The target is an XRE family transcriptional regulator from Burkholderiales, or possibly one domain of it.

Target sequence: MQSSRLNPPAQKDLRRAFAEAIVERRNELAVSQEMLAEACDLSVSYVSLLERGQRNLTVYSAAKLAAALGMQTSQLVLLAEAKLKNLKRQ

Starting binder: MHGKLTQEAIEEIIELAEEMVEEVGDRKKFQRLIRRVDRLIARHIADEDDEFLAQYLLMKVVYGAHKSPEEGREAVEELKAYLERIKS

Predicted complex (target, then binder):
Amino acid sequence: MQSSRLNPPAQKDLRRAFAEAIVERRNELAVSQEMLAEACDLSVSYVSLLERGQRNLTVYSAAKLAAALGMQTSQLVLLAEAKLKNLKRQ
Amino acid sequence: MHGKLTQEAIEEIIELAEEMVEEVGDRKKFQRLIRRVDRLIARHIADEDDEFLAQYLLMKVVYGAHKSPEEGREAVEELKAYLERIKS
Repeated sequence: MQSSRLNPPAQKDLRRAFAEAIVERRNELAVSQEMLAEACDLSVSYVSLLERGQRNLTVYSAAKLAAALGMQTSQLVLLAEAKLKNLKRQ
Repeated sequence: MHGKLTQEAIEEIIELAEEMVEEVGDRKKFQRLIRRVDRLIARHIADEDDEFLAQYLLMKVVYGAHKSPEEGREAVEELKAYLERIKS
């Protein structure tokens, strides 16, 4: 019935996908939320909310986070899309 | 109309997104364009969930632009179609 890629995902799933992508990459780097927030010039509370899936990511914040996580913005988006596919399988 | 997603606002957003595709090779200009489009989307889309989907589609423009001009333009058309669907 619904097409896969052309339909926007549910916002809850999208928030969770980005949250999981950020947490996974931050854990790989073994840095705290406080260290990540400082590196990307975002507040600790904002990073915490993103990682709990309680805040919507903007493209500007995504670019800053990706740089602090040692990746391209596009790589962060791809990681989130991989998480999104796993959420849809649940 | 302030804070409404009019046809004029959509055209401004899309013009800048198209410029992002053209300027992907100029890192400083590309970053300034991202900030401008981000601000326009936030200004004209009051519903947080509608805004988030627009932001996600803009992230796909960034991704597409880095792959090729063609993929960048395709992503811009997807963003445009979405904005026109939620137009005020």

Everything said here about binding, structures and outcomes alike, comes from computation rather than measurement.

We begin with His66Glu in the binder, and the modelled interaction gets stronger. The histidine, on helix 3, has no steady partner, whereas glutamate forms a hydrogen bond with the target's Ser74. A carboxylate is a good acceptor for a serine hydroxyl, which probably explains the gain. This candidate becomes our baseline.

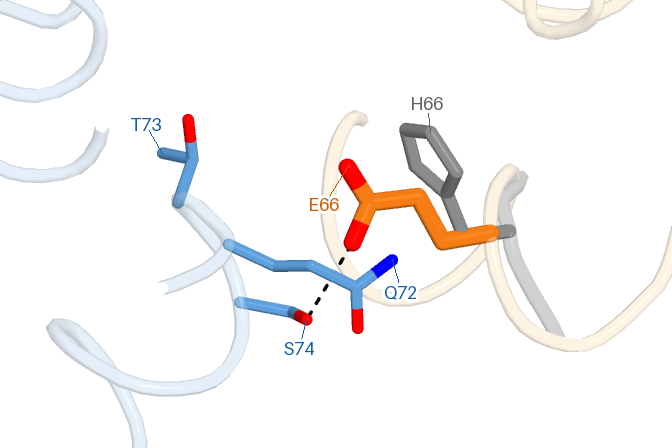
His66Glu near the target's Gln72, Thr73 and Ser74, with the old side chain gray, the new one orange and target residues blue. These views use one predicted model apiece and draw its polar contacts as dashes; only those that persist from model to model count as bonds in the text.

Next comes Ile34Glu + Leu53Met + Gln55Val + Arg85Glu, which outperforms the baseline in silico. On helix 3, position 53 moves from the target's Pro8 to its Gln11 and Leu14. Val55 gives up glutamine's hydrogen bond to the backbone of target Val59 and packs against Thr58 and Val59. The binder's Asp38 now hydrogen-bonds to that backbone and to Thr58, so the polar role seems to pass to helix 2. Glu34 keeps isoleucine's partners, and position 85 stays marginal. We cannot single out one change, and all four carry forward.

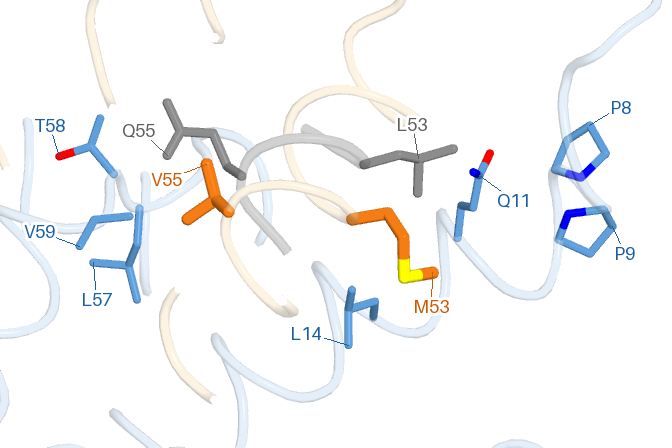
Leu53Met and Gln55Val beside the target's Pro8, Gln11, Leu14, Thr58 and Val59.

With Arg35Val + Val55Gly, the modelled interaction gets much weaker. Arg35, on helix 2, lies against the target's Tyr60, a contact the short valine loses. Glycine has no side chain to cover target Thr58 and Val59, and it also tends to destabilize helices. The binder shifts, and its Asp38 lets go of Thr58. The baseline stands.

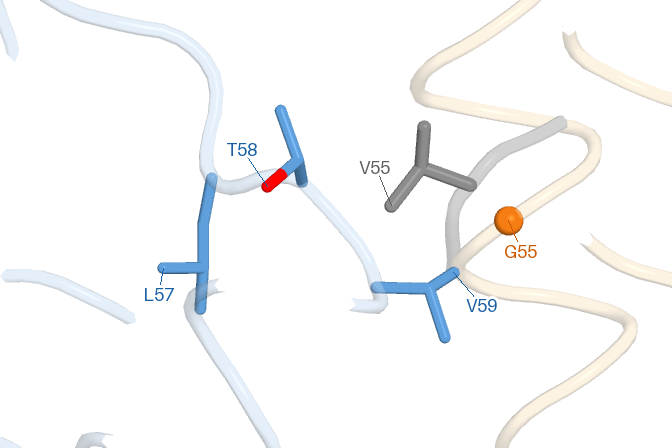
Val55Gly beside the target's Leu57, Thr58 and Val59.

Asp38Glu + Ala46Asp + Phe52Tyr + Leu58Phe is expected to hurt badly. Asp38 hydrogen-bonds to the target's Thr58 and to the backbone of Val59 and Tyr60; glutamate, one carbon longer, makes none of those bonds. Phe58 loses leucine's contact with target Val59, Tyr52 loses the target's Arg15 and Phe18, and loop position 46 has no steady partner either way. The pose moves. The lost hydrogen bonds are a plausible cause, though not an isolated one.

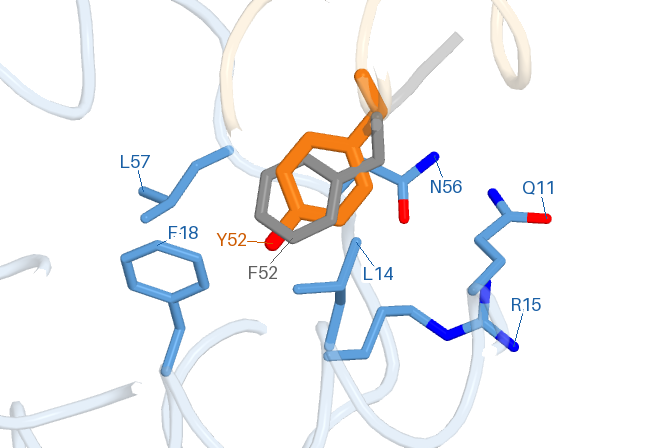
Phe52Tyr among the target's Gln11, Leu14, Arg15, Phe18, Asn56 and Leu57.

The pair Arg35Ser + Tyr56Arg underperforms severely in silico, and no reliable complex emerges. In the baseline, Tyr56 rests its ring on the target's Leu14, Phe18 and Val77 while hydrogen-bonding to Glu81. Arginine could pair with that glutamate but is probably a poor fit for the greasy surface beside it. Serine, meanwhile, is likely too short to reach target Tyr60.

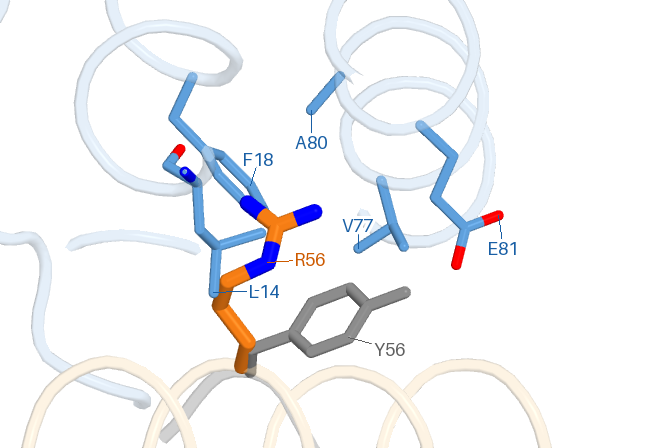
Tyr56Arg laid onto the baseline pose, near the target's Leu14, Phe18, Val77 and Glu81.

Now take Glu34Phe + Glu48Tyr + Met53Ser + Tyr82Glu, which is expected to hurt greatly. The model cannot place this binder with confidence, so we can only reason from what is removed. Glu34 lies against the target's Val59 and Tyr60, Met53 covers its Gln11 and Leu14, and Tyr82, on helix 4, hydrogen-bonds to its Gln11. Glu48 only grazes target Asn56. Losing two contacts around Gln11 may matter, as may the added bulk at 34.

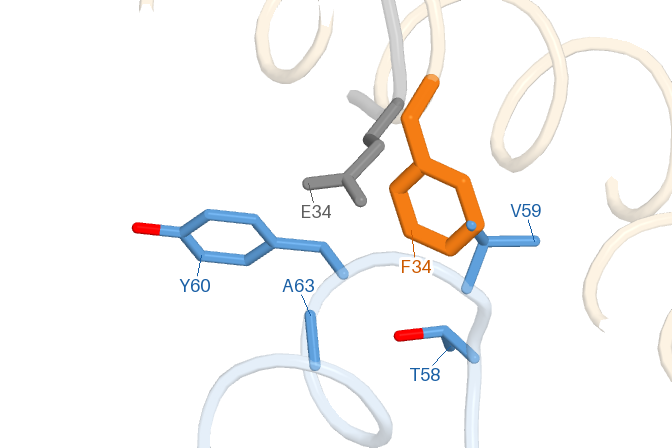
Glu34Phe laid onto the baseline pose, near the target's Thr58, Val59 and Tyr60.

For Asp38Leu + Ala46Glu + Val62Ile + Glu85Arg, the modelled interaction is far weaker. Leucine still touches the target's Val59, but its side chain cannot form aspartate's hydrogen bonds. The pose shifts, and the binder's Glu34 and Arg35 both come away from target Tyr60. Ile62 picks up target Ser74, while positions 46 and 85 contribute little. Both replacements of Asp38 thus accompany a displaced binder, suggesting that it anchors helix 2.

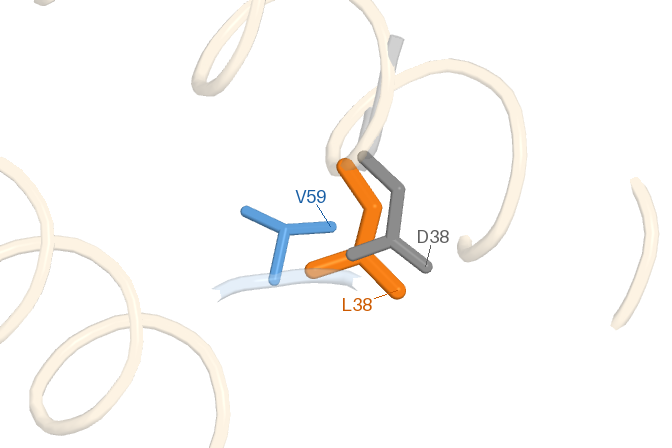
Asp38Leu beside the target's Val59, with the old binder laid onto the new pose.

Val55Lys + Ile86Leu underperforms by a wide margin in silico, with no trustworthy pose. Ile86 has no steady target contact, so suspicion falls on position 55. Valine fits against the target's Thr58 and Val59, where a long, charged lysine would probably be hard to accommodate. We keep the baseline.

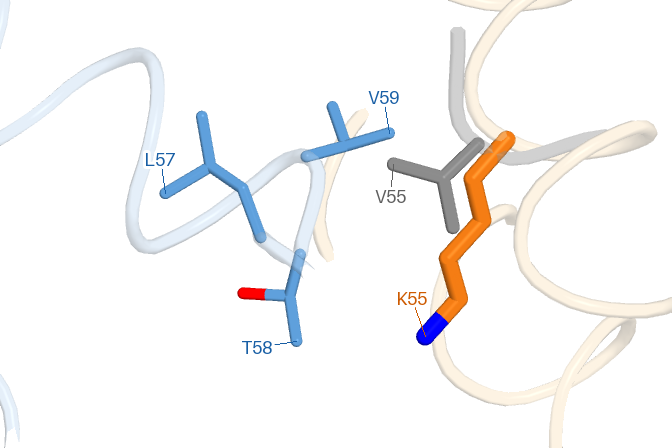
Val55Lys beside the target's Leu57, Thr58 and Val59.

Val62Ile + Tyr63Lys is expected to help. Tyr63 lies against the target's Thr73 and Ser74; lysine runs along Ser74 and Leu78 and ends in a salt bridge with Glu81, which the binder's Lys60 gives up. Its hydrocarbon stem and charged tip seem well matched to this mixed surface. Ile62 merely brushes target Val59, where valine had no steady contact. Lysine looks the likelier contributor, but both changes enter the baseline together.

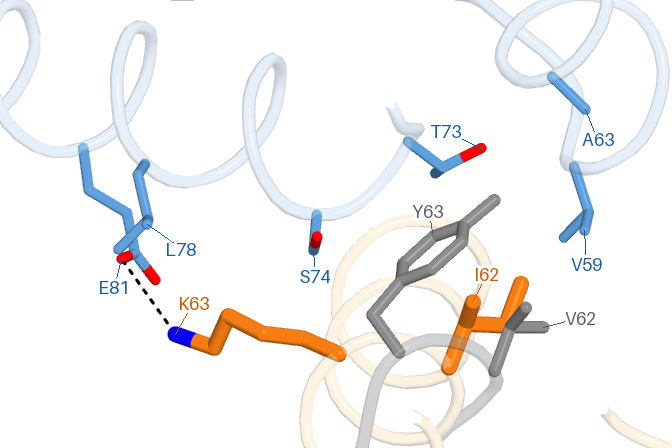
Val62Ile and Tyr63Lys near the target's Val59, Thr73, Ser74, Leu78 and Glu81.

Phe52Tyr + Glu66Asp leaves the modelled interaction about the same. Tyr52 loses the target's Phe18 but hydrogen-bonds to the backbone of its Leu57, while the shorter Asp66 loses the hydrogen bond to target Ser74. Gains and losses may cancel. Tyrosine is evidently tolerable at 52 here, so it may not be what sank the earlier candidate containing it. Neither change is kept.

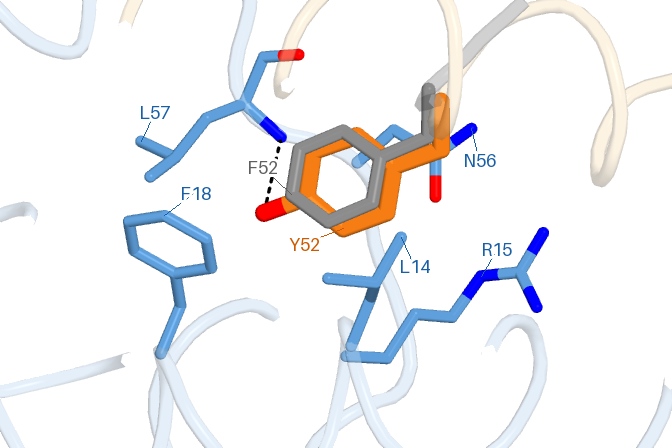
Phe52Tyr among the target's Leu14, Arg15, Phe18, Asn56 and Leu57.

Glu48Arg + Phe52Ala + Tyr56His + Glu66Gln makes the modelled interaction dramatically weaker, and the binder finds no dependable pose. Phe52 and Tyr56 together cover the target's Leu14 and Phe18, and shrinking both probably strips much of the hydrophobic core from the interface. The other changes alter charge near target Asn56 and Ser74, with effects we cannot separate.

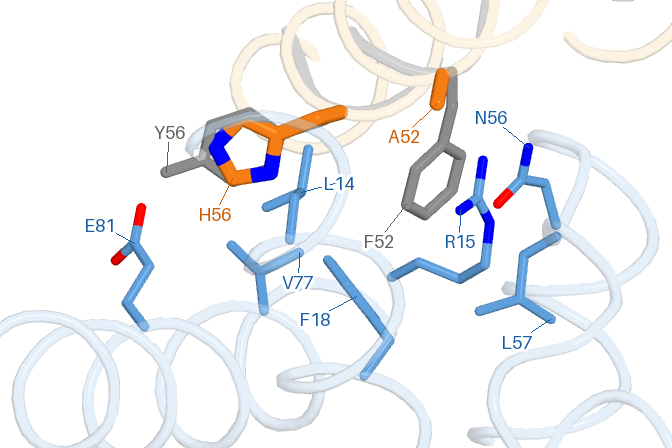
Phe52Ala and Tyr56His laid onto the baseline pose, near the target's Leu14, Arg15, Phe18 and Glu81.

Asp50Thr + Ile62Thr performs on a par with the baseline in silico. Position 50 loses a glancing contact with the target's Gln11, and position 62 trades a faint touch on target Val59 for packing against Thr73. Both appear to be forgiving edge positions, and the baseline stays.

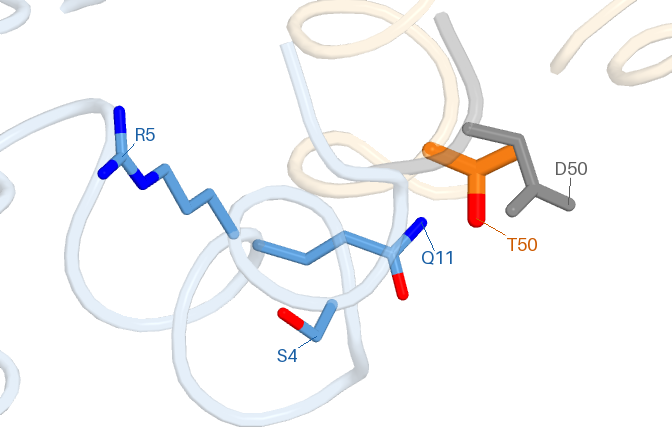
Asp50Thr near the target's Ser4, Arg5 and Gln11.

Then we have Glu48Ile + Phe52Ile + Lys60Tyr + Glu85Leu, which is expected to hurt. Ile52 keeps the target's Leu14, Phe18 and Asn56 but loses Arg15 and Leu57. Ile48 gains contacts with target Arg15 and Asn56, and Leu85 has no steady partner. The binder's new Tyr60 reaches the target's Arg5 and Val77 and hydrogen-bonds to Glu81, while Lys63 loses its salt bridge there. The added contacts apparently fail to repay the losses, and we discard the candidate.

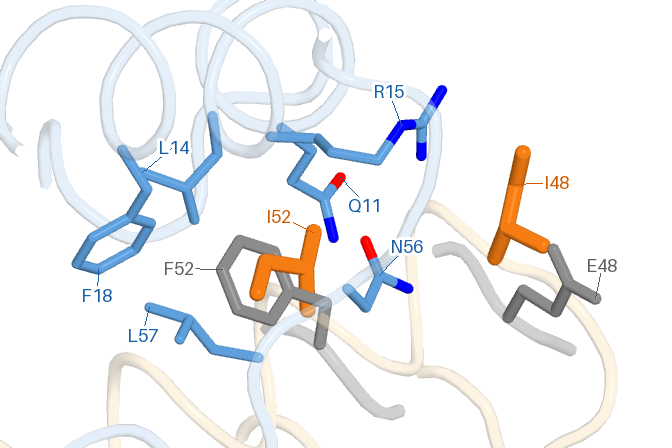
Phe52Ile and Glu48Ile near the target's Leu14, Arg15, Phe18, Asn56 and Leu57.

Phe52Pro, on its own, underperforms drastically in silico, leaving no credible complex. It removes the ring that touches the target's Leu14, Arg15, Phe18, Asn56 and Leu57. Proline also lacks the backbone hydrogen that a helix uses for bonding, so both lost packing and a distorted helix 3 may contribute.

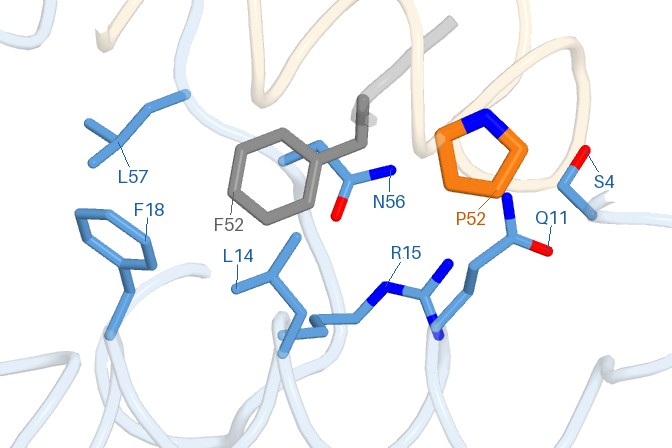
Phe52Pro laid onto the baseline pose, near the target's Leu14, Arg15, Phe18, Asn56 and Leu57.

Asp50Asn + Met53Tyr + Val55Ala + Lys60Gln is expected neither to help nor to hurt. Tyr53 keeps the target's Leu14 and trades Gln11 for Pro8 and Pro9, whose rings suit an aromatic partner. Ala55 only skims the surface where valine packs. Gln60 gains a hydrogen bond to target Glu81, the binder's Tyr82 loses its bond to target Gln11, and Asn50 has no steady contact. These effects may offset one another, and nothing carries forward.

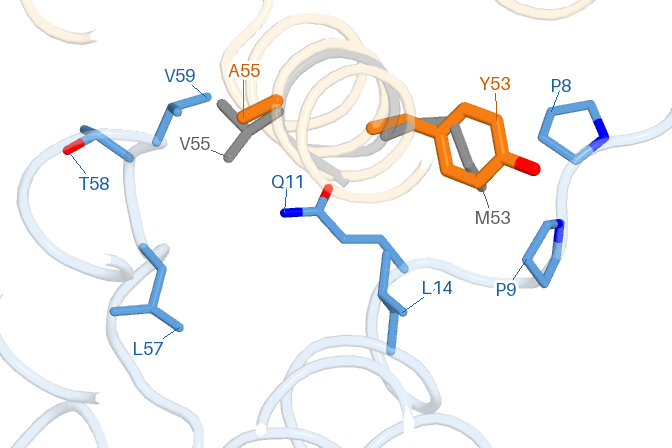
Met53Tyr and Val55Ala near the target's Pro8, Pro9, Leu14, Leu57 and Val59.

With Phe52Met + Met59Leu, the modelled interaction gets stronger. Met52 keeps phenylalanine's partners except the target's Leu57, which the binder's Val55 now covers. Leu59 retains target Phe18 and Val77 and exchanges Thr73 for Val59 and Ala62. The backbone of the binder's Glu48 also gains hydrogen bonds to target Arg15 and Asn56. A flexible methionine and a compact leucine may let helix 3 settle more snugly, although we cannot divide the credit. Both changes stay.

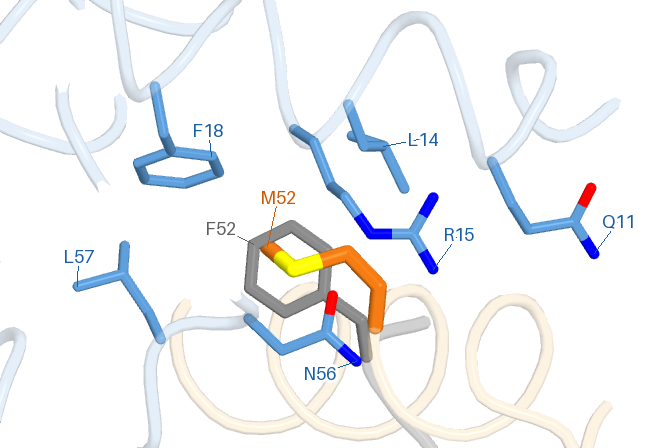
Phe52Met among the target's Leu14, Arg15, Phe18, Asn56 and Leu57.

That candidate is the best overall. It far outperforms the start in silico, with a confidently predicted interface, and carries Ile34Glu + Phe52Met + Leu53Met + Gln55Val + Met59Leu + Val62Ile + Tyr63Lys + His66Glu + Arg85Glu.

Final binder: MHGKLTQEAIEEIIELAEEMVEEVGDRKKFQRLERRVDRLIARHIADEDDEMMAVYLLLKVIKGAEKSPEEGREAVEELKAYLEEIKS

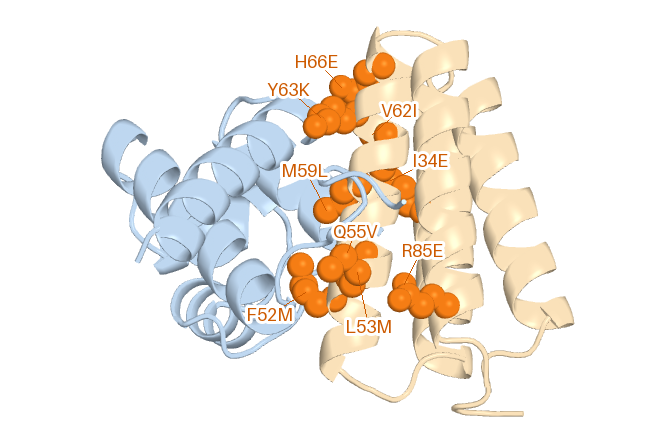
The final complex, with the target pale blue, the binder pale orange and side chains that differ from the start as orange spheres.

So what does this target want? The predictions favor a hydrophobic face on binder helix 3, covering the target's Leu14, Phe18, Val59 and Val77. That means methionine or an aromatic ring at 52, methionine or perhaps tyrosine at 53, a small nonpolar residue such as valine at 55, tyrosine at 56 and leucine at 59.

Around that face, they favor polar groups of the right reach: Asp38 for the target's Thr58 and neighboring backbone, Arg35 for its Tyr60, Lys63 for its Glu81 and Glu66 for its Ser74. The binder's Asp49 and Tyr82 add bonds to target Arg15 and Gln11, respectively, while positions 50 and 62 look permissive.

The clearest thing to avoid is proline at 52. With less certainty, because the changes come in groups, the predictions also disfavor alanine or isoleucine at 52, glycine or lysine at 55, shortening Arg35, and replacing Asp38 or Tyr56.